Side-chain changes in an antibody Fv modelled against a 4Fe-4S binding protein

The target was a 4Fe-4S binding protein from Methanobrevibacter sp., possibly a single domain of it, with the sequence: MLQILVDEDKCTGCGECYEICPKAAKIWKVDRVAHILDLRYCHVCTLCAMECPEQCIKIIRPGQEG

The starting Fv, with heavy (H:) and light (L:) chains each numbered sequentially, was: VH: QVQLVESGGGVVQPGGSLRLSCAASGFTSSDYFDHWVRQVPGKGLEWVAIIFWLSDYKYYADSVQGRFTISRDNSKKTLFLRMNSLRAEDTAVYYCAKHRRGIHGFNYWGQGTLVTVSS VL: DIQMTQSPSTLSASVGDRVTITCRASQGISNNLAWYQQKPGKAPKLLIYKASTLQSGVPSRFSGSGSGTEFTLTITSLQPEDFATYYCQQFTYLITFGQGTKVEIK

Computed backbone of the complex, before any changes:
């Protein structure tokens, strides 16, 4: 099952994950930290993880170890 | 002068293991994502693995998932690829490569190390 | 996974020619596409990233265009050092390379 995990202790709420995501309004809510809303709209790109300045976003694809 | 130098390639039997190393020198910052990319001689490029520079998050191509492990020793500025359960289709030149956040491409490459898997 | 298909696979050209190579993605990748040049026995060299941004030190005769699923690399006046293999690479859904286009002397 697809998971997107946000380490809230490291997240600064900068919103870079929201800005890069093509489905941002469906997937992300950002206030003090970033929150996942609905992963059914996620196309399983890795841009949010790669663009996070704190590297606090981990993507677990189905069948991936980890 | 920035430089990436791979080592550890060689000939192994199917089912064998190898560890590749990539030494980085001349880099003034450490905020590059590290990658392994391979190329069968005379063929195209295939991405293998990434490790994130801060979090150590790791992702692998499906073809190597569960058999290969990317890791890094930041004190020695060295990237590693441990390859287990090697198969003939893993025969390739292995490059280490770097990209920086926001640059969607590999702007630094090593010269490669050849891994041959044959009986 | 996303598939990247280059066209043509091999291209014969003369010095001074305008050369165009195309790359098609199986899904939309916005502008997250890079182009590389590779000569025999050498590592790839980044030419263009984000579809159209020229990497520092790359001659201005190289240019890139496209977005979504269709991309082109253009060399406006082919030089002797440009005979090489060229690869596209998407960066949106992990990383996938095209199969390559070999540019050979006619």
């Amino acid at each position: 099952m697809l998971q997107i995990l946000v380490d809230e202790d490291k997240c600064t709420g900068c919103g870079e994950c929201y800005e890069i995501c093509p489905k941002a309004a469906k997937i992300w809510k950002v206030d003090r930290v970033a929150h996942i809303l609905d992963l059914r709209y996620c196309h399983v790109c890795t841009l949010c993880a790669m663009e996070c300045p704190e590297q606090c976003i981990k993507i677990i694809r189905p069948g991936q170890e980890g | 002068q920035v430089q990436l130098v791979e080592s550890g390639g060689g000939v192994v039997q199917p089912g064998g293991s190898l560890r590749l190393s990539c030494a980085a020198s001349g880099f003034t910052s450490s905020d590059y994502f590290d990658h392994w990319v391979r190329q069968v001689p005379g063929k195209g490029l295939e991405w293998v693995a990434i490790i994130f520079w801060l979090s150590d998050y790791k992702y692998y191509a499906d073809s190597v998932q569960g058999r290969f492990t990317i890791s890094r020793d930041n004190s020695k500025k060295t990237l590693f690829l441990r390859m287990n359960s090697l198969r003939a289709e893993d025969t390739a030149v292995y490059y280490c490569a770097k990209h920086r956040r926001g640059i969607h491409g590999f702007n630094y490459w090593g010269q490669g190390t050849l891994v041959t898997v044959s009986s | 996974d996303i598939q990247m298909t280059q066209s043509p696979s091999t291209l014969s050209a003369s010095v001074g020619d305008r050369v165009t190579i195309t790359c098609r993605a199986s899904q939309g990748i916005s502008n997250n596409l890079a182009w590389y040049q590779q000569k025999p026995g050498k590592a790839p060299k980044l030419l263009i990233y984000k579809a159209s941004t020229l990497q520092s030190g790359v001659p201005s005769r190289f240019s890139g265009s496209g977005s979504g699923t269709e991309f082109t690399l253009t060399i406006t006046s082919l030089q002797p050092e440009d005979f090489a293999t060229y690869y596209c690479q998407q960066f949106t859904y992990l990383i996938t390379f095209g199969q390559g286009t070999k540019v050979e002397i006619k």

All structures and binding effects were predicted by computation, and experiments might show something different.

The first design carried H:F52S, replacing a CDR-H2 phenylalanine that lay against target residues A49, M50 and Q55. It was flagged as probably binding far more loosely than the starting design. The variant could not be placed reliably on the target, suggesting that a small, polar serine could not supply the nonpolar surface of the ring.

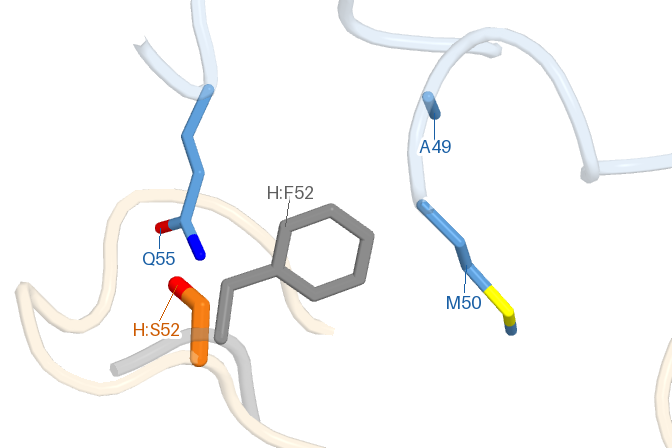
H:F52S is laid onto the earlier pose near target A49, M50 and Q55, with the old side chain gray, the new one orange and target residues blue. Throughout, dashed lines are the polar contacts of just the one model drawn; only those that persist from model to model count as bonds in the text.

H:F52N put an amide in place of the same ring beside target A49, M50 and Q55. When assessed, this variant was predicted to bind much less strongly than the starting design. Its position on the target was also uncertain. Asparagine is larger than serine, but was probably still too polar for the alanine and methionine side chains opposite it.

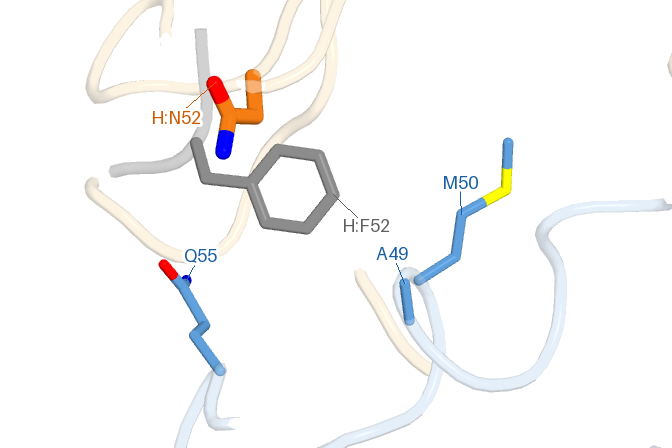
H:F52N is shown with target A49, M50 and Q55.

In CDR-L3, L:Y93I replaced a tyrosine that rested on target H43 and C45. In this binder, the change boosted predicted binding, and it was carried forward. The isoleucine contacted target T46 instead and hydrogen-bonded to it through its backbone, while L:L94 gained contact with target R61. The smaller, branched side chain may have let the loop settle more favorably against T46.

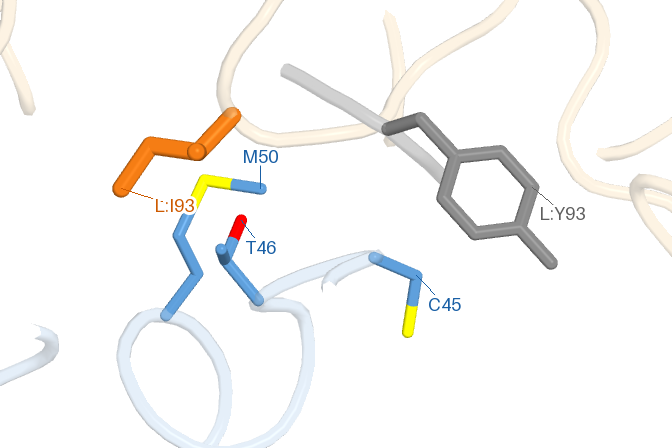
L:Y93I is shown with target C45, T46 and M50, with the old binder laid onto the new pose.

The next design added L:L94Y, at the leucine that now touched target R61. It was flagged as probably tighter than the best design so far and was retained. The tyrosine reached both T46 and R61 of the target, and L:D1 gained a salt bridge to R61. An aromatic ring offers arginine a broad face, and here it may have held R61 within reach of the aspartate.

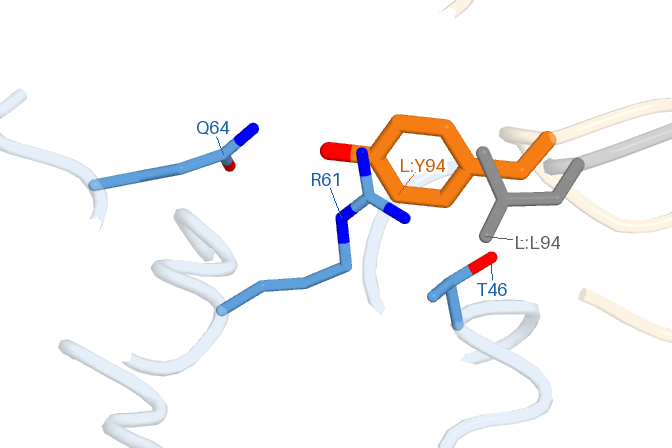
L:L94Y is shown with target T46, R61 and Q64.

H:R101F and L:T92S were then introduced together. The CDR-H3 arginine had lain against target E51 and P53, and the threonine against target C45. The variant was computed to bind more strongly than the best design so far, and both changes joined L:Y93I and L:L94Y. H:F101 covered target E51, C52 and P53, whereas L:S92 only grazed target C45, T46, L47 and M50. H:I50 and H:F52 also picked up contact with target M50. A ring plausibly suited the nonpolar proline, but neither change was tested alone, so neither could be given the credit.

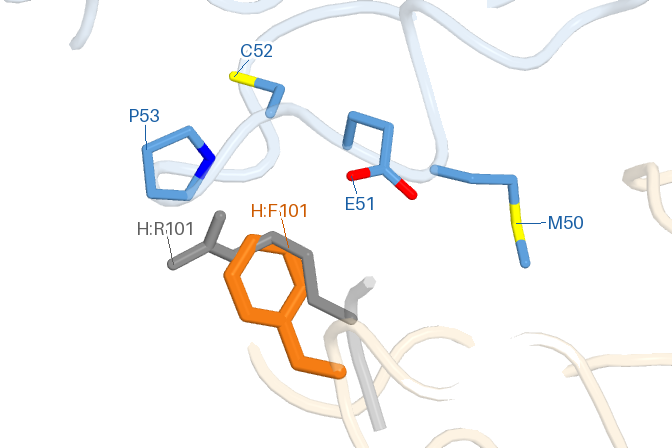
H:R101F is shown with target M50, E51, C52 and P53.

H:Y59G removed a tyrosine that leaned on target I59 and hydrogen-bonded to its backbone. The change sharply reduced predicted binding relative to the best design so far. Glycine made no lasting contact. Although H:Y57 took over a hydrogen bond to the I59 backbone, it lost contact with target I57, and H:S55 lost packing and a hydrogen bond with target Q55. The tyrosine therefore seemed both to grip the target and to steady its neighbors in CDR-H2.

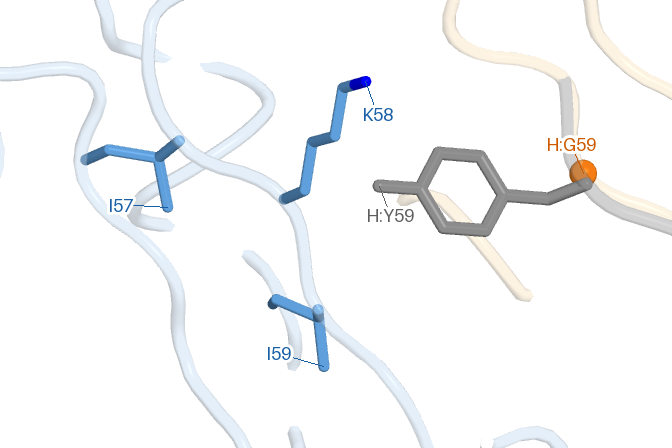
H:Y59G is shown with target I57, K58 and I59.

Another design combined L:I93Y and L:Y94L, restoring the starting residues at both positions. The isoleucine had touched target T46 and M50 and made a backbone hydrogen bond to T46, while the tyrosine had touched target T46 and R61. The pair was flagged as probably far looser than the best design so far. L:Y93 returned to target H43 and C45, with a hydrogen bond to H43, and L:L94 still reached T46 and R61, but the L:D1 salt bridge disappeared. The bond to H43 apparently did not make up for the lost backbone bond and salt bridge.

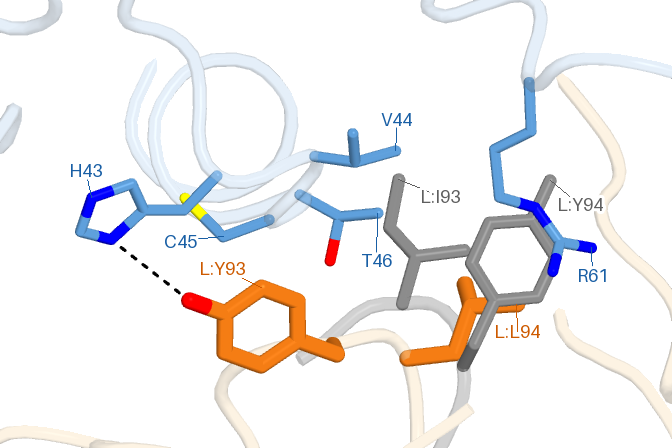
L:I93Y and L:Y94L are shown with target H43, V44, C45, T46 and R61, with the old binder laid onto the new pose.

H:F52M exchanged the ring that met target A49, M50 and Q55 for a flexible, nonpolar chain. This variant was predicted to bind less strongly than the best design so far. Methionine kept only the Q55 contact, and H:S55 lost a hydrogen bond to that residue. Nonpolar character alone appeared insufficient, perhaps because spanning this patch required a flat, rigid ring.

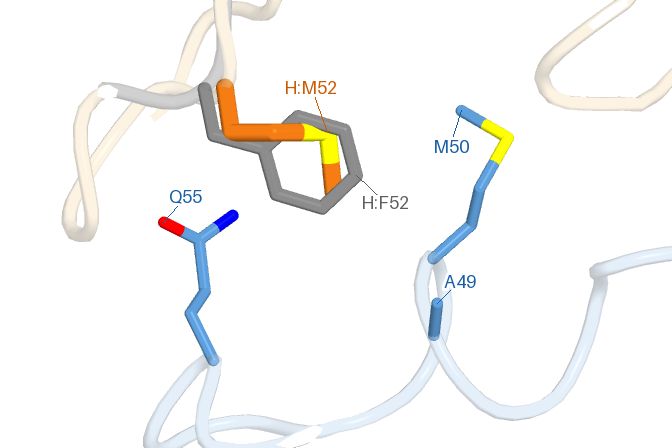
H:F52M is shown with target A49, M50 and Q55.

H:S55I was paired with L:Y94T. The serine had sat against target Q55, hydrogen-bonding through both backbone and side chain, and the tyrosine had contacted target T46 and R61. Together the changes greatly reduced modelled binding compared with the best design so far. No dependable arrangement of the complex emerged. Loss of the serine hydroxyl and loss of the aromatic ring may both have contributed.

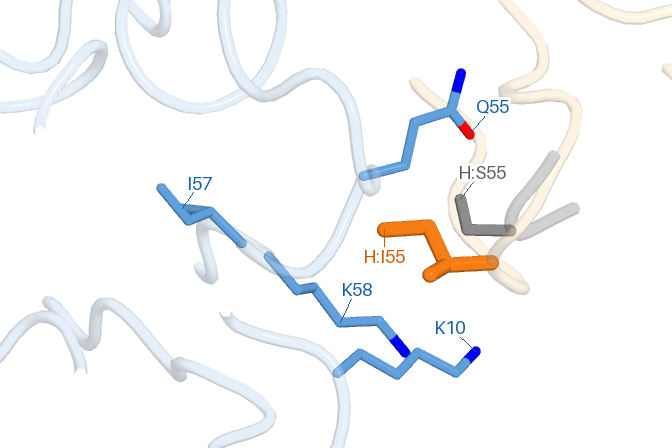
H:S55I is shown with target K10, Q55, I57 and K58.

H:L54F enlarged a leucine that touched target E54 and Q55 and bonded to Q55 through its backbone. The design was flagged as probably much looser than the best design so far. Phenylalanine preserved the Q55 interactions but no longer touched E54. The ring may have fitted poorly, although so small a difference in contacts did not explain the size of the loss.

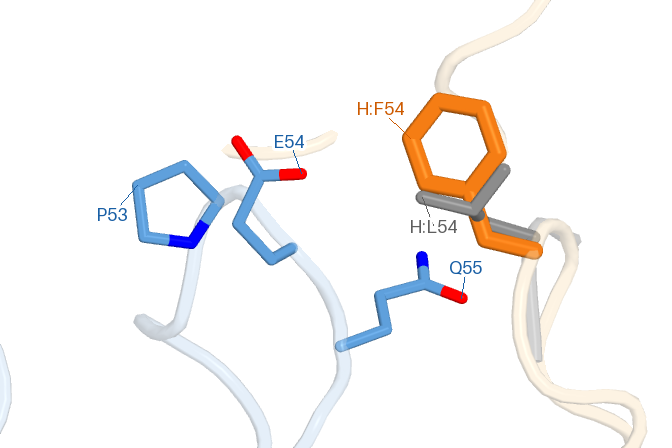
H:L54F is shown with target P53, E54 and Q55.

L:Y94R placed an arginine where the tyrosine had met target T46 and R61. On assessment, the variant was expected to bind far less strongly than the best design so far. The arginine still touched R61, bringing two positive charges close together, but it did not contact T46. The L:D1 salt bridge was lost, as were packing and a hydrogen bond between H:S55 and target Q55. Charge repulsion was a likely cause.

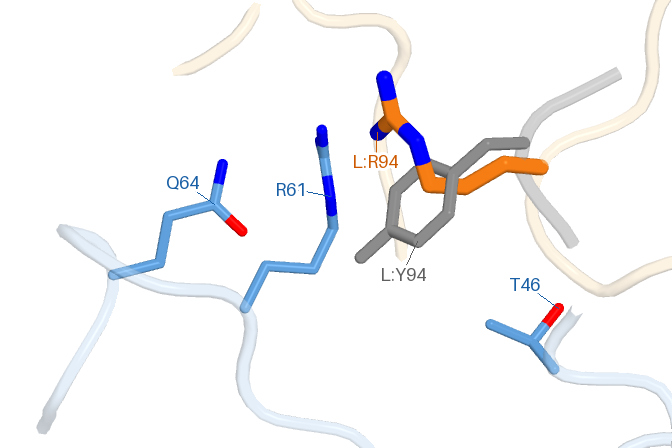
L:Y94R is shown with target T46, R61 and Q64.

H:F52W substituted a larger aromatic group for the phenylalanine beside target A49, M50 and Q55. In this binder, the change cut predicted binding far below that of the best design so far. Tryptophan touched the same residues, while H:S55 no longer nestled against Q55. The contacts explained little of the loss, but crowding was plausible. Taken with serine, asparagine and methionine, the result suggested a site closely matched to phenylalanine in size and shape.

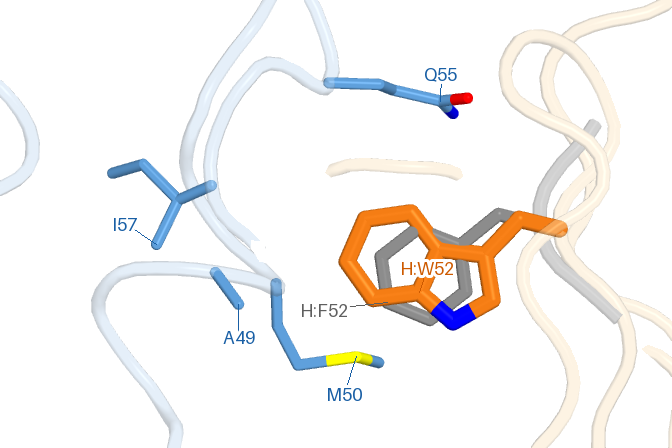
H:F52W is shown with target A49, M50, Q55 and I57.

L:Y94T was next made alone, replacing the ring that lay against target T46 and R61. It was flagged as probably looser than the best design so far. Threonine touched only R61, and L:F91 lost contact with target L47. The short side chain seemed unable to bridge T46 and R61. The loss was smaller than when H:S55I accompanied it, implying that the heavy-chain change had added a penalty in that pair.

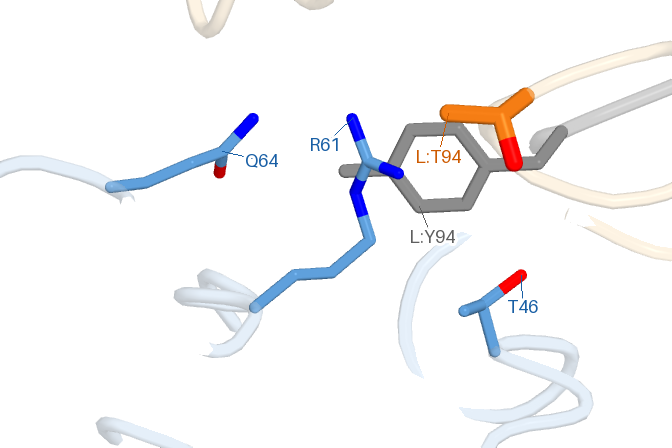
L:Y94T is shown with target T46, R61 and Q64.

In CDR-H1, H:F33V shortened a side chain that rested on target M50. The variant was computed to bind less strongly than the best design so far. Valine had no consistent contact with the target, and L:F91 again parted from target L47. Although nonpolar, valine was probably too short to reach the methionine.

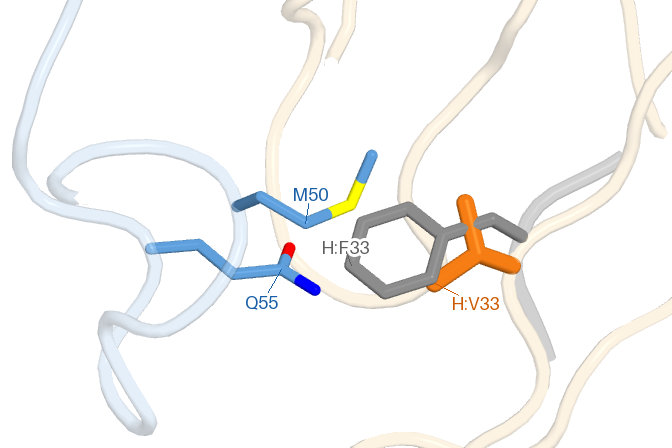
H:F33V is shown with target M50 and Q55.

H:F33R put a long, charged side chain in place of the same ring on target M50. This change greatly reduced predicted binding relative to the best design so far. The arginine hydrogen-bonded to the backbone of target M50 and C52 and touched target Q55, while H:H99 gained contact with M50. Around Q55, H:W53 traded packing for a backbone hydrogen bond, and H:S55 exchanged its earlier hydrogen bonds for one to the Q55 backbone. The new polar interactions apparently did not repay the loss of the ring and the cost of partly burying a charge.

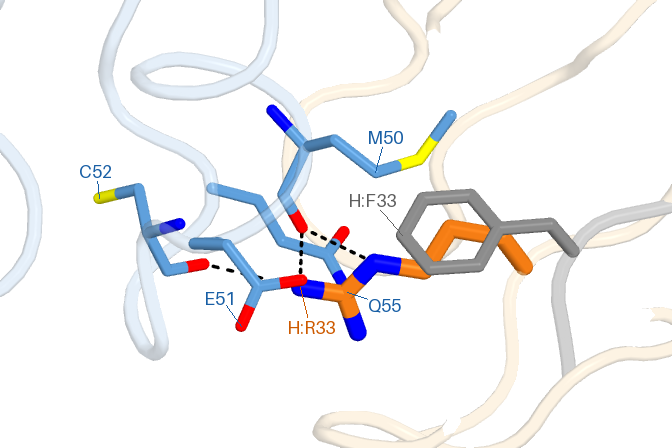
H:F33R is shown with target M50, E51, C52 and Q55.

H:F52L and L:Y94L together replaced the ring at target A49, M50 and Q55 and the ring at target T46 and R61. The design was flagged as probably far looser than the best design so far. Its binding geometry could not be established. Leucine may have lacked the flat surface favored at either site, but the two effects could not be separated.

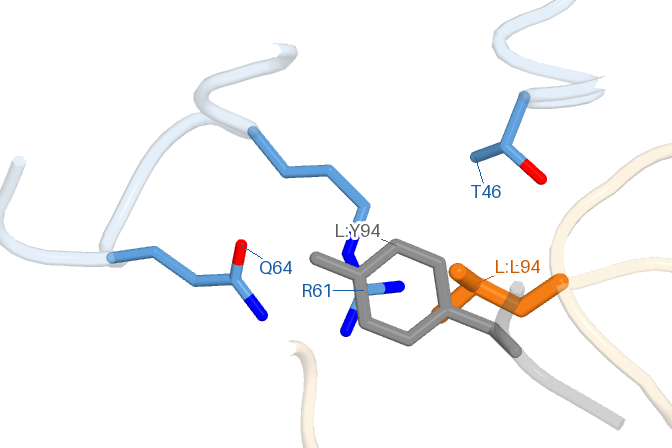
L:Y94L is shown with target T46, R61 and Q64.

L:I93P replaced the isoleucine that touched target T46 and M50 and hydrogen-bonded to T46 through its backbone. The variant was predicted to bind much less strongly than the best design so far. Proline lost those interactions and merely brushed target C45. Because proline has no backbone amide hydrogen and restricts the chain, it may have removed the hydrogen bond directly or bent the loop away.

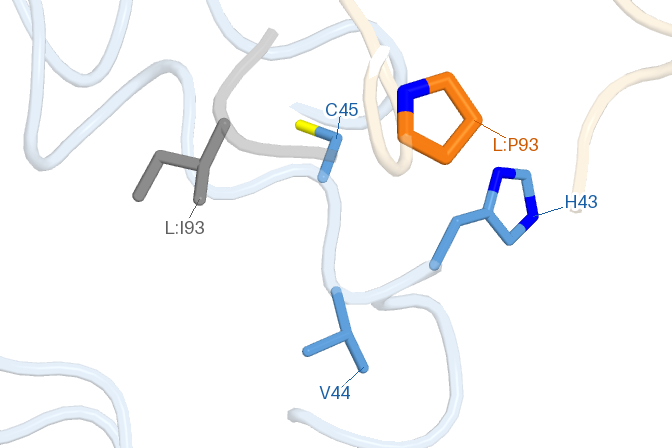
L:I93P is shown with target H43, V44 and C45, with the old binder laid onto the new pose.

H:I50F introduced a ring at a CDR-H2 isoleucine that contacted target M50. In this binder, the change left modelled binding far weaker than in the best design so far. Phenylalanine still touched M50, L:I93 gained contact with target I59, and L:Y94 gained a hydrogen bond to target Q64, but H:S55 lost one to target Q55. The added bulk may have shifted the Fv into a poorer overall fit despite the new contacts.

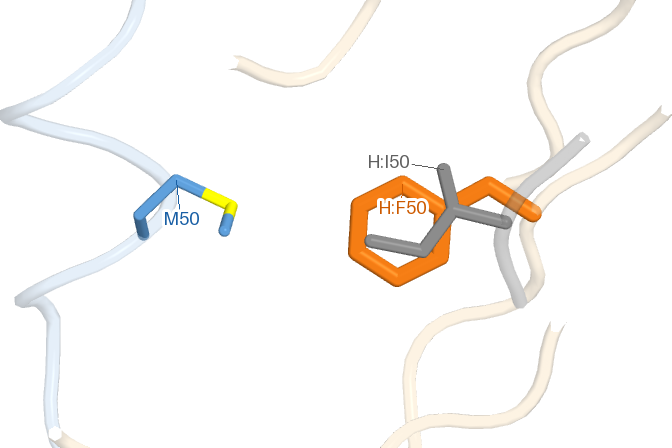
H:I50F is shown with target M50.

The best design overall carried H:R101F, L:T92S, L:Y93I and L:L94Y. It was predicted to bind far more strongly than the starting design, with moderate confidence in its modelled interface. Its sequence was: VH: QVQLVESGGGVVQPGGSLRLSCAASGFTSSDYFDHWVRQVPGKGLEWVAIIFWLSDYKYYADSVQGRFTISRDNSKKTLFLRMNSLRAEDTAVYYCAKHRFGIHGFNYWGQGTLVTVSS VL: DIQMTQSPSTLSASVGDRVTITCRASQGISNNLAWYQQKPGKAPKLLIYKASTLQSGVPSRFSGSGSGTEFTLTITSLQPEDFATYYCQQFSIYITFGQGTKVEIK

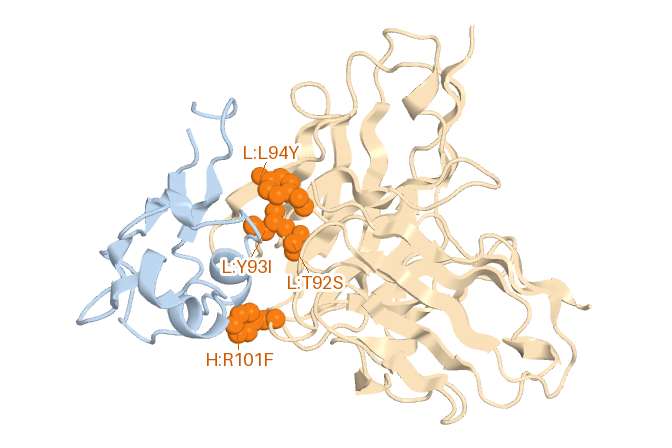
The whole final complex is shown with the target pale blue, the binder pale orange and the side chains that differ from the start as orange spheres.

Overall, the predictions favored a closely fitted nonpolar surround for target M50, supplied by H:F33, H:I50, H:F52, L:F91 and L:I93. Size mattered as well as chemistry: phenylalanine was preferred at H:33 and H:52, and isoleucine at H:50 and L:93. Around this core, they favored hydrogen bonds from H:S55 and the backbone of H:L54 to target Q55, from H:Y59 to the backbone of target I59, and from the backbone of L:I93 to target T46. Target R61 was best met by tyrosine at L:94, alongside the acidic L:D1 and H:D62. Phenylalanine at H:101, over target P53, was supported only in combination with serine at L:92.

The predictions disfavored shrinking the rings next to target M50 or making them polar, adding bulk at H:50, H:52 or H:54, and stripping the side chain from H:59. They also disfavored proline at L:93 and a positive charge beside target R61. Additional hydrogen bonds brought no net predicted benefit when they came at the expense of this fit.